# Side-chain swaps in an antibody against a Nocardia DUF4873 protein

The target is a DUF4873 domain-containing protein from Nocardia, possibly just one domain of it: MTDYDYVGPATVTVGGRDIAVELVLRGHFQGIDGIYRWYGRIRPNPELATAVGDRAEGTVETSFGTAAAVFGDLDFWDRYRVSGRSTPPFFVPKCLADLDDPATTG

The starting design is an antibody Fv: VH: EVQLVQSGAEVKKPGESLKISCRGSGYTFTSYFMGWVRQMPGKGLEWMGIIRPRSSKVRYSPSFQGQVTISADKSINTAYLQWSSLKASDTAMYYCARTELTGVIGLVYDDYWGQGTLVTVSS VL: DIQMTQSPSSLSASVGDRVTITCRASQSVGLSLNWYQQKPGKTPKLLIYAASKLYSGVPSRFSGSGSGTDFTLTISSLQPEDFATYYCQQTLIDKPWSFGQGTKVEIK

Structure prediction before any mutation:
């Protein structure tokens, strides 16, 4: 079963362009270096493909916030990988109680 | 109107080559994927593989890897399935199917199918 | 490879009956499970995608449920046009895809 931390619309800014996309994001706390890392996949989008090419840096904005991101690693399905570290553009639970109420802890 | 039109039935002998086609119309060909499915007489559906026409990248079922070649010509909105040397066991109905990736979690399904191409291989 | 096993392989039912077909995956496929209908001599037709989502134009008597390894297609009140063979298909995005062996639904 696949659990995502964010599923929905976002605005990607790459090369001075704002591009509306749909994406899924997940994150985890990296135990070795203590850094929260997040990543996901962006639904195929021709405008995004034109702006990113092989790899680009930019931002991802959702209703929860904006974060710096790297775009690249196009998969077979024409989905870009998006990744970042530290503060993600989605809600991160702070304790077990937040995990027990994932839809309403924003 | 989305349509997938396949080439006509084929009667072949073992050892002959064959290339069958699937032409898509009524949609942007390079925005979707094209799958191939085999159905042996009286048997179920078997997934053979899928092509991304924009890049010509292909994924094969392990059962068909090295047995067939899947290709596409995006200039004429056509996908192909081909054999270099047919066997009697290749006798089957072959369907193409348009594969859509949808939803934010990457859900995929085959929403439009070609009419099928019957391939008969016998001496 | 992920093997998909349908049960039963065939069944006989009367018009108006509730029909249930199951599909079991050899490992979790999450919600990446589709159902297709194929009538004799006809091309397959998508009924259900994402385990439970009804494809456009499909009658509401068809429904799907399940997640992970166990899935069910239900026809709430069998109609004469529903006599066909039904296939499940797993479509995990990073794995080779596979169909179940099919379930033939016949008139009793």

Numbering runs sequentially along each chain. All structures and binding outcomes here are computed, not measured.

The design sits against a target loop bearing F76 and W77. Heavy F33 and I50 touch both rings. Heavy R52, K57 and R59 flank F76, and R52 forms a salt bridge with target D78. Heavy L101 and V108 and light I93 and W97 surround W77, while heavy V104 and I105 reach the target's strands around V7.

## Heavy G to A at position 103

How does this swap affect binding?

Negatively, most likely. G103, in CDR-H3, only grazes target R43, and with alanine the model finds no reliable pose. The loop may need glycine's flexibility or small size.

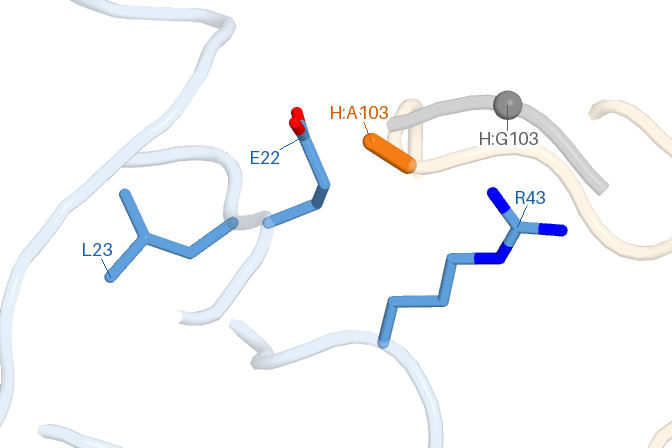
Heavy G to A at position 103 near target E22, L23 and R43, with the old side chain gray, the new one orange and the target blue. Throughout, dashed lines are the polar contacts of just the one model drawn; the discussion ignores those that don't recur across predictions.

## Heavy V to Q at position 104

Does this variant bind better or worse than the best design so far?

Worse, the model predicts. V104, in CDR-H3, rests against target V7, G8 and E22. With the longer, polar glutamine the pose becomes uncertain, so no new contacts can be read.

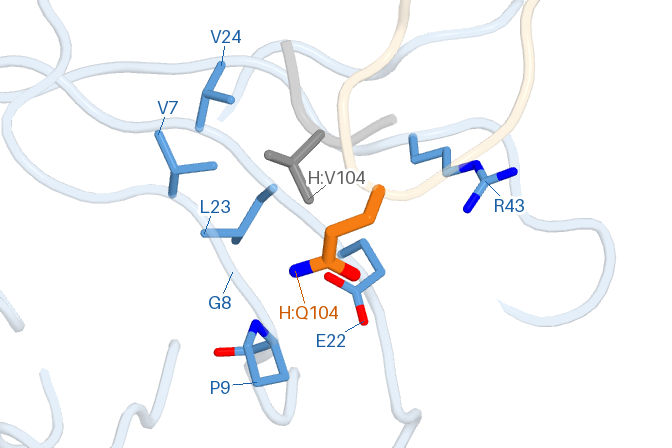
Heavy V to Q at position 104, laid onto the earlier pose near target V7, E22 and V24.

## Heavy F to H at position 33, L to M at position 101 and V to Y at position 104

Could these swaps tighten the hold on the target?

No, the predicted hold stays similar, and they are not kept. H33, in CDR-H1, still touches target F76 and W77 and adds a hydrogen bond to the F76 backbone. M101 preserves leucine's contacts, while Y104 loses valine's. Gains and losses may cancel.

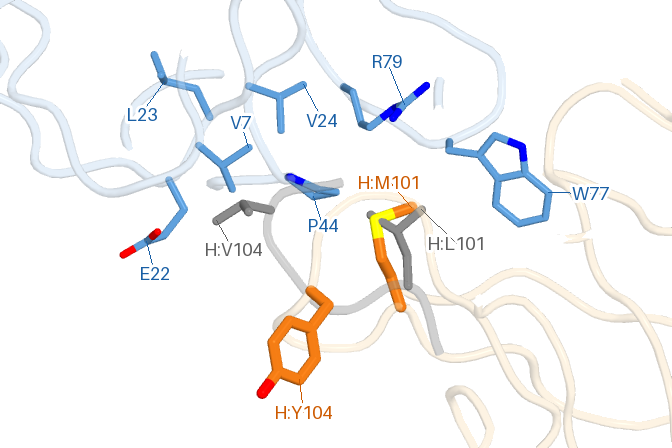
Heavy L to M at position 101 and V to Y at position 104, near target V7, E22, P44 and W77.

## Heavy L to E at position 101

What does this swap do to binding?

It probably harms it. L101, in CDR-H3, lies against target P44, W77 and R79, and glutamate leaves no dependable pose. Even with R79 nearby, a charge seems ill suited beside the proline and tryptophan rings.

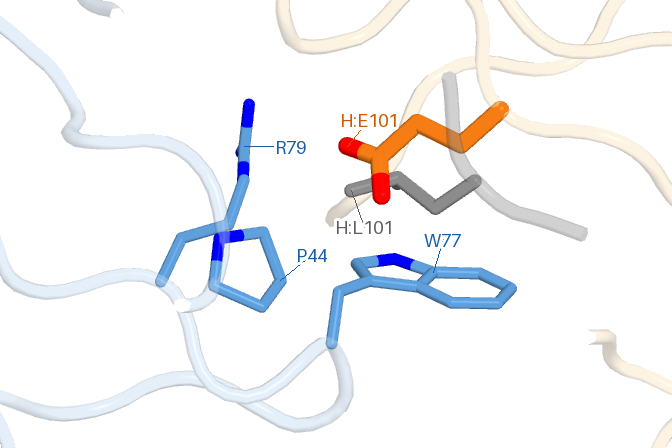
Heavy L to E at position 101, near target P44, W77 and R79.

## Light I to V at position 93

Is this variant a better or worse binder?

Neither; predicted binding is about the same, so isoleucine stays. Both residues touch target W77 from CDR-L3 and hydrogen-bond to it through their backbone, a bond that needs no particular side chain.

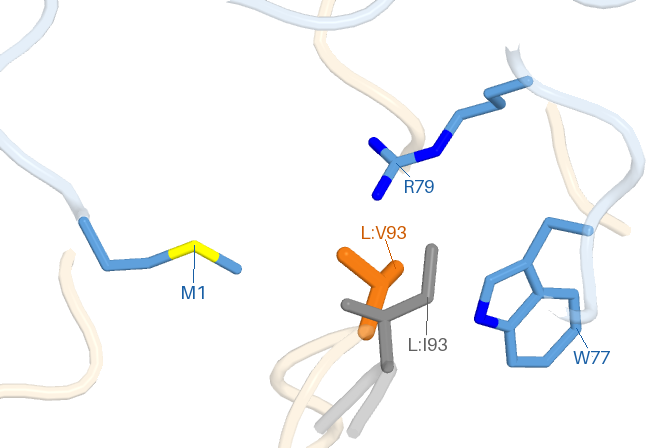
Light I to V at position 93, near target M1, W77 and R79.

## Heavy V to E at position 104

Could glutamate here give a firmer grip?

No, the modelled grip is similar, and the swap is dropped. E104 gives up valine's contacts, and heavy L101 and V108 lose target W77. Heavy I105 gains target L23, I42 and R43, which may compensate.

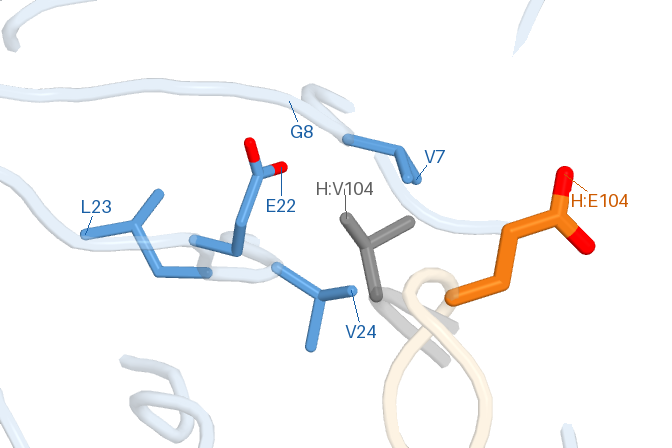
Heavy V to E at position 104, near target V7, E22 and V24.

## Heavy V to Y at position 104

What is the impact of this swap alone?

Negative, most likely. Valine's fit against the target strands gives way to an uncertain pose. The accompanying swaps may have offset tyrosine earlier, but the contacts do not explain why glutamate is tolerated here when glutamine is not.

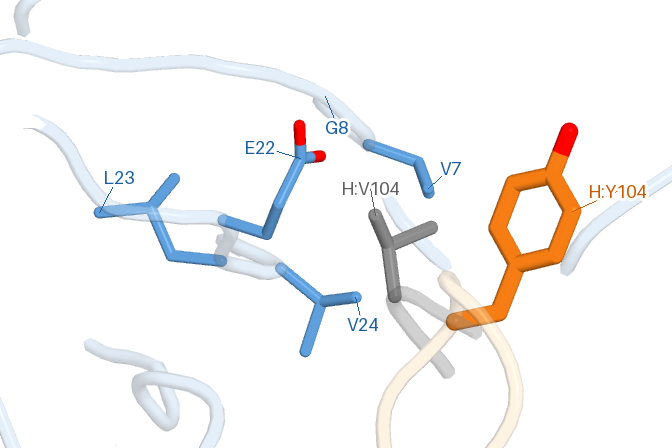
Heavy V to Y at position 104, near target V7, E22 and V24.

## Heavy R to E at position 52, R to L at position 59 and L to I at position 101

With these swaps, does the antibody bind its target more strongly or more weakly?

More weakly; predicted binding drops, and no pose is convincing. Both CDR-H2 arginines touch target F76 before the change, and L101 touches W77. Glutamate in place of R52 could repel target D78, though no single swap can be blamed.

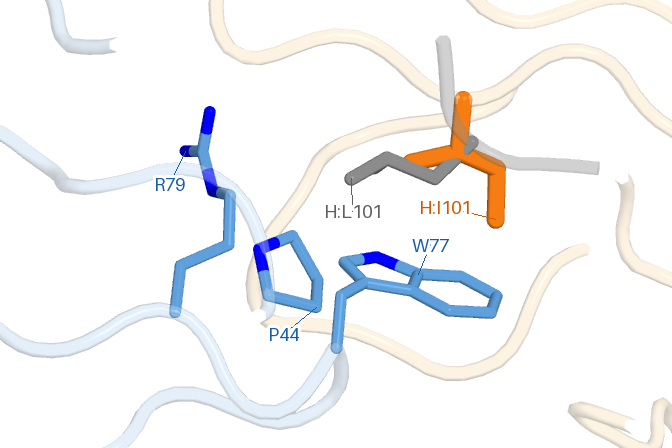
Heavy L to I at position 101, near target P44, W77 and R79.

## Heavy R to D at position 52, K to R at position 57 and G to F at position 103

Could this combination hold the target more tightly?

No, a looser hold is predicted, with no settled pose. R57 keeps lysine's charge, but D52 replaces the partner of target D78 with another acid, and F103 adds bulk where even alanine fares poorly. Either could contribute.

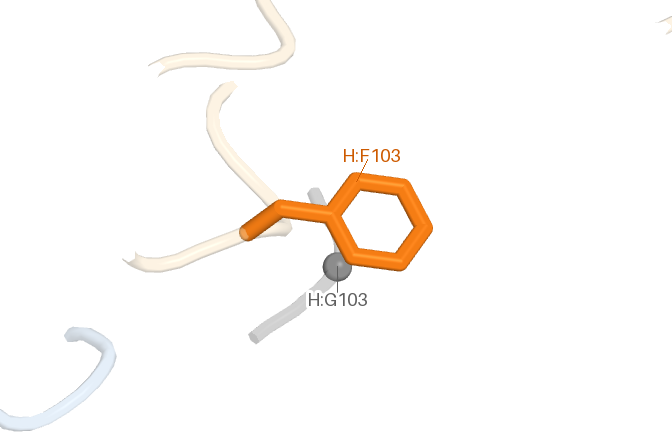
Heavy G to F at position 103, laid onto the earlier pose, with no target residue close enough to draw.

## Heavy R to W at position 59

How does binding respond to this swap?

Poorly, in all likelihood. R59 lies against target F76, and with tryptophan the model cannot place the antibody reliably. A broad, rigid ring may not fit where a flexible chain does.

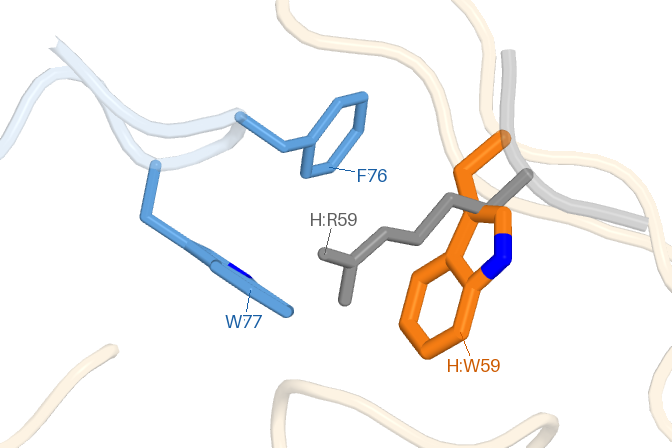
Heavy R to W at position 59, near target F76 and W77.

## Heavy P to S at position 53, heavy K to E at position 57 and light I to L at position 93

Does this variant bind better or worse?

Better; predicted binding improves, making it the best design so far. Position 53, in CDR-H2, has no lasting target contact either way. E57 touches target F76 as lysine does, and L93 keeps its contact and backbone bond with W77. Heavy R52 stops packing against D78 but retains the salt bridge. These contacts do not explain the gain, and all three swaps carry forward.

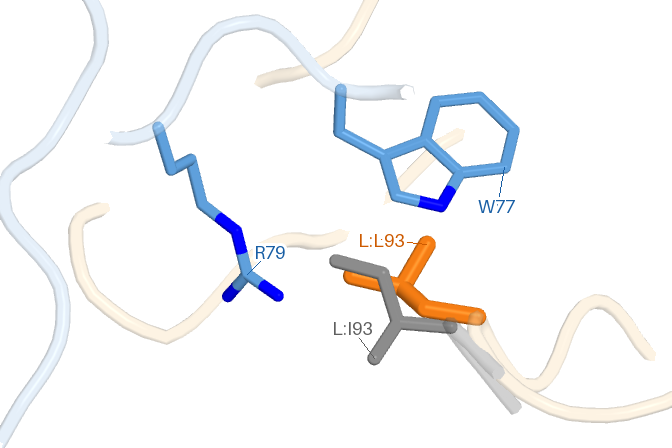
Light I to L at position 93, near target W77 and R79.

## Heavy R to N at position 52

Could asparagine here tighten the hold?

Yes, a far tighter hold is predicted, and the swap is kept. Arginine hydrogen-bonds to the target D75 backbone and pairs with D78. Asparagine instead hydrogen-bonds to the F76 backbone and to D78, still touching F76. Its short amide seems to fit this loop better than a long, charged chain.

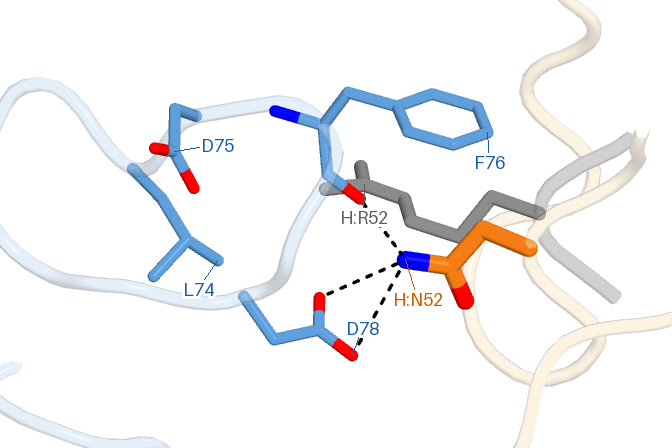
Heavy R to N at position 52, near target D75, F76 and D78.

## Light K to L at position 95

What effect does this swap have on binding?

A positive one, most likely, and it joins the best design so far. K95, in CDR-L3, makes no stable target contact, whereas leucine nestles against F76 and W77. It probably helps bury both rings.

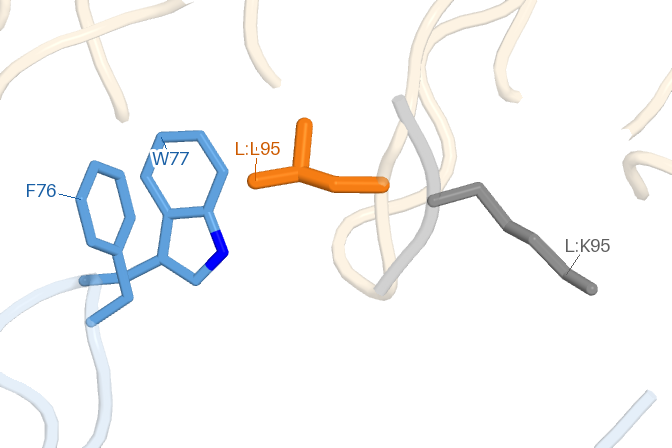
Light K to L at position 95, near target F76 and W77.

## Heavy I to V at position 51

Is binding better or worse with valine here?

Neither, by prediction, so isoleucine remains. Both only brush target F76 from CDR-H2, which probably leaves little to gain or lose.

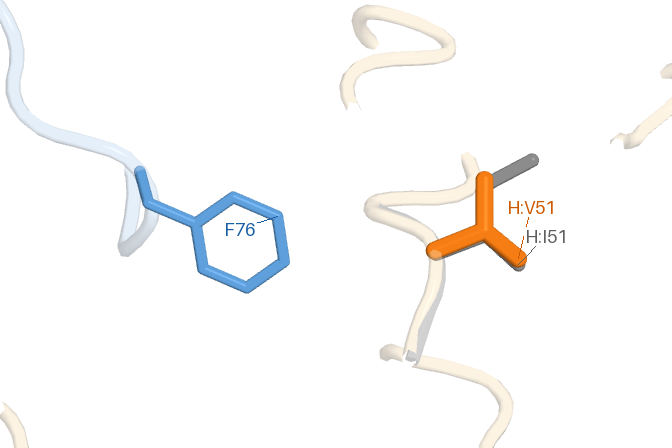
Heavy I to V at position 51, near target F76.

## Heavy N to T at position 52

Could threonine strengthen the hold?

No, the predicted hold is far looser, so asparagine stays. Threonine touches target F76 but loses the hydrogen bonds to its backbone and to D78. Heavy V108 also loses W77, and light L95 loses F76. The shorter, branched side chain apparently cannot bridge the loop as the amide does.

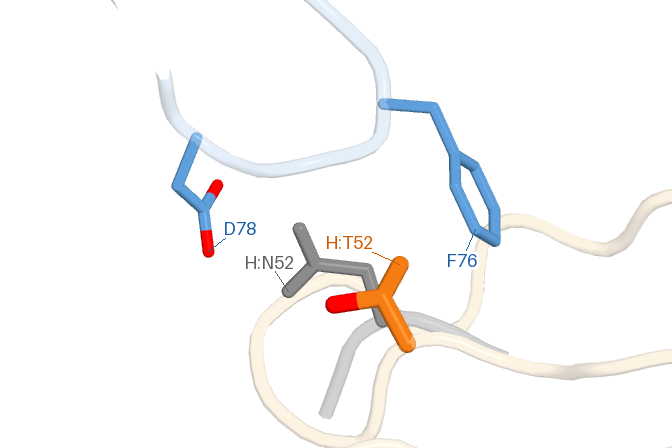
Heavy N to T at position 52, near target F76 and D78.

## The final design

The best design overall carries heavy N52, S53 and E57 with light L93 and L95: VH: EVQLVQSGAEVKKPGESLKISCRGSGYTFTSYFMGWVRQMPGKGLEWMGIINSRSSEVRYSPSFQGQVTISADKSINTAYLQWSSLKASDTAMYYCARTELTGVIGLVYDDYWGQGTLVTVSS VL: DIQMTQSPSSLSASVGDRVTITCRASQSVGLSLNWYQQKPGKTPKLLIYAASKLYSGVPSRFSGSGSGTDFTLTISSLQPEDFATYYCQQTLLDLPWSFGQGTKVEIK

It is predicted to bind far better than the start, with a confidently modelled interface in which heavy R54 forms a salt bridge with target D78.

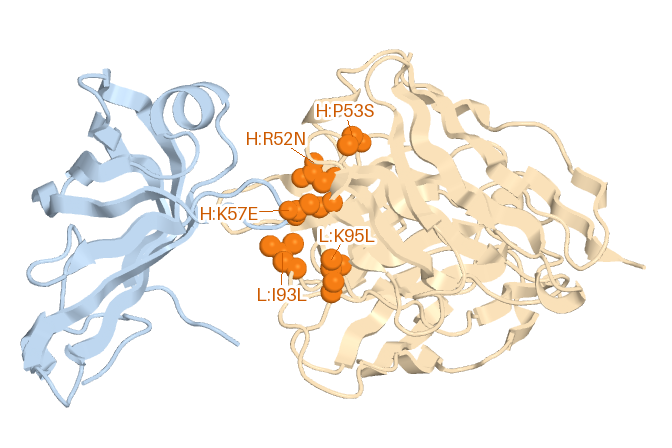
The final complex, with the target pale blue, the binder pale orange and changed side chains as orange spheres.

## What this target wants from a binder

The predictions favor enclosing target F76 and W77 with aromatic and aliphatic side chains: heavy F33, I50, L101 and V108, and light L93, L95 and W97. At heavy 52 they favor asparagine, bonded to both the F76 backbone and D78. They also support keeping heavy G103, V104 against the strands and R59 beside F76.

They disfavor threonine at heavy 52, tryptophan at 59, glutamate at 101, alanine at 103, and glutamine or a lone tyrosine swap at 104. Acids at heavy 52 are suspect too, though tried only alongside other swaps.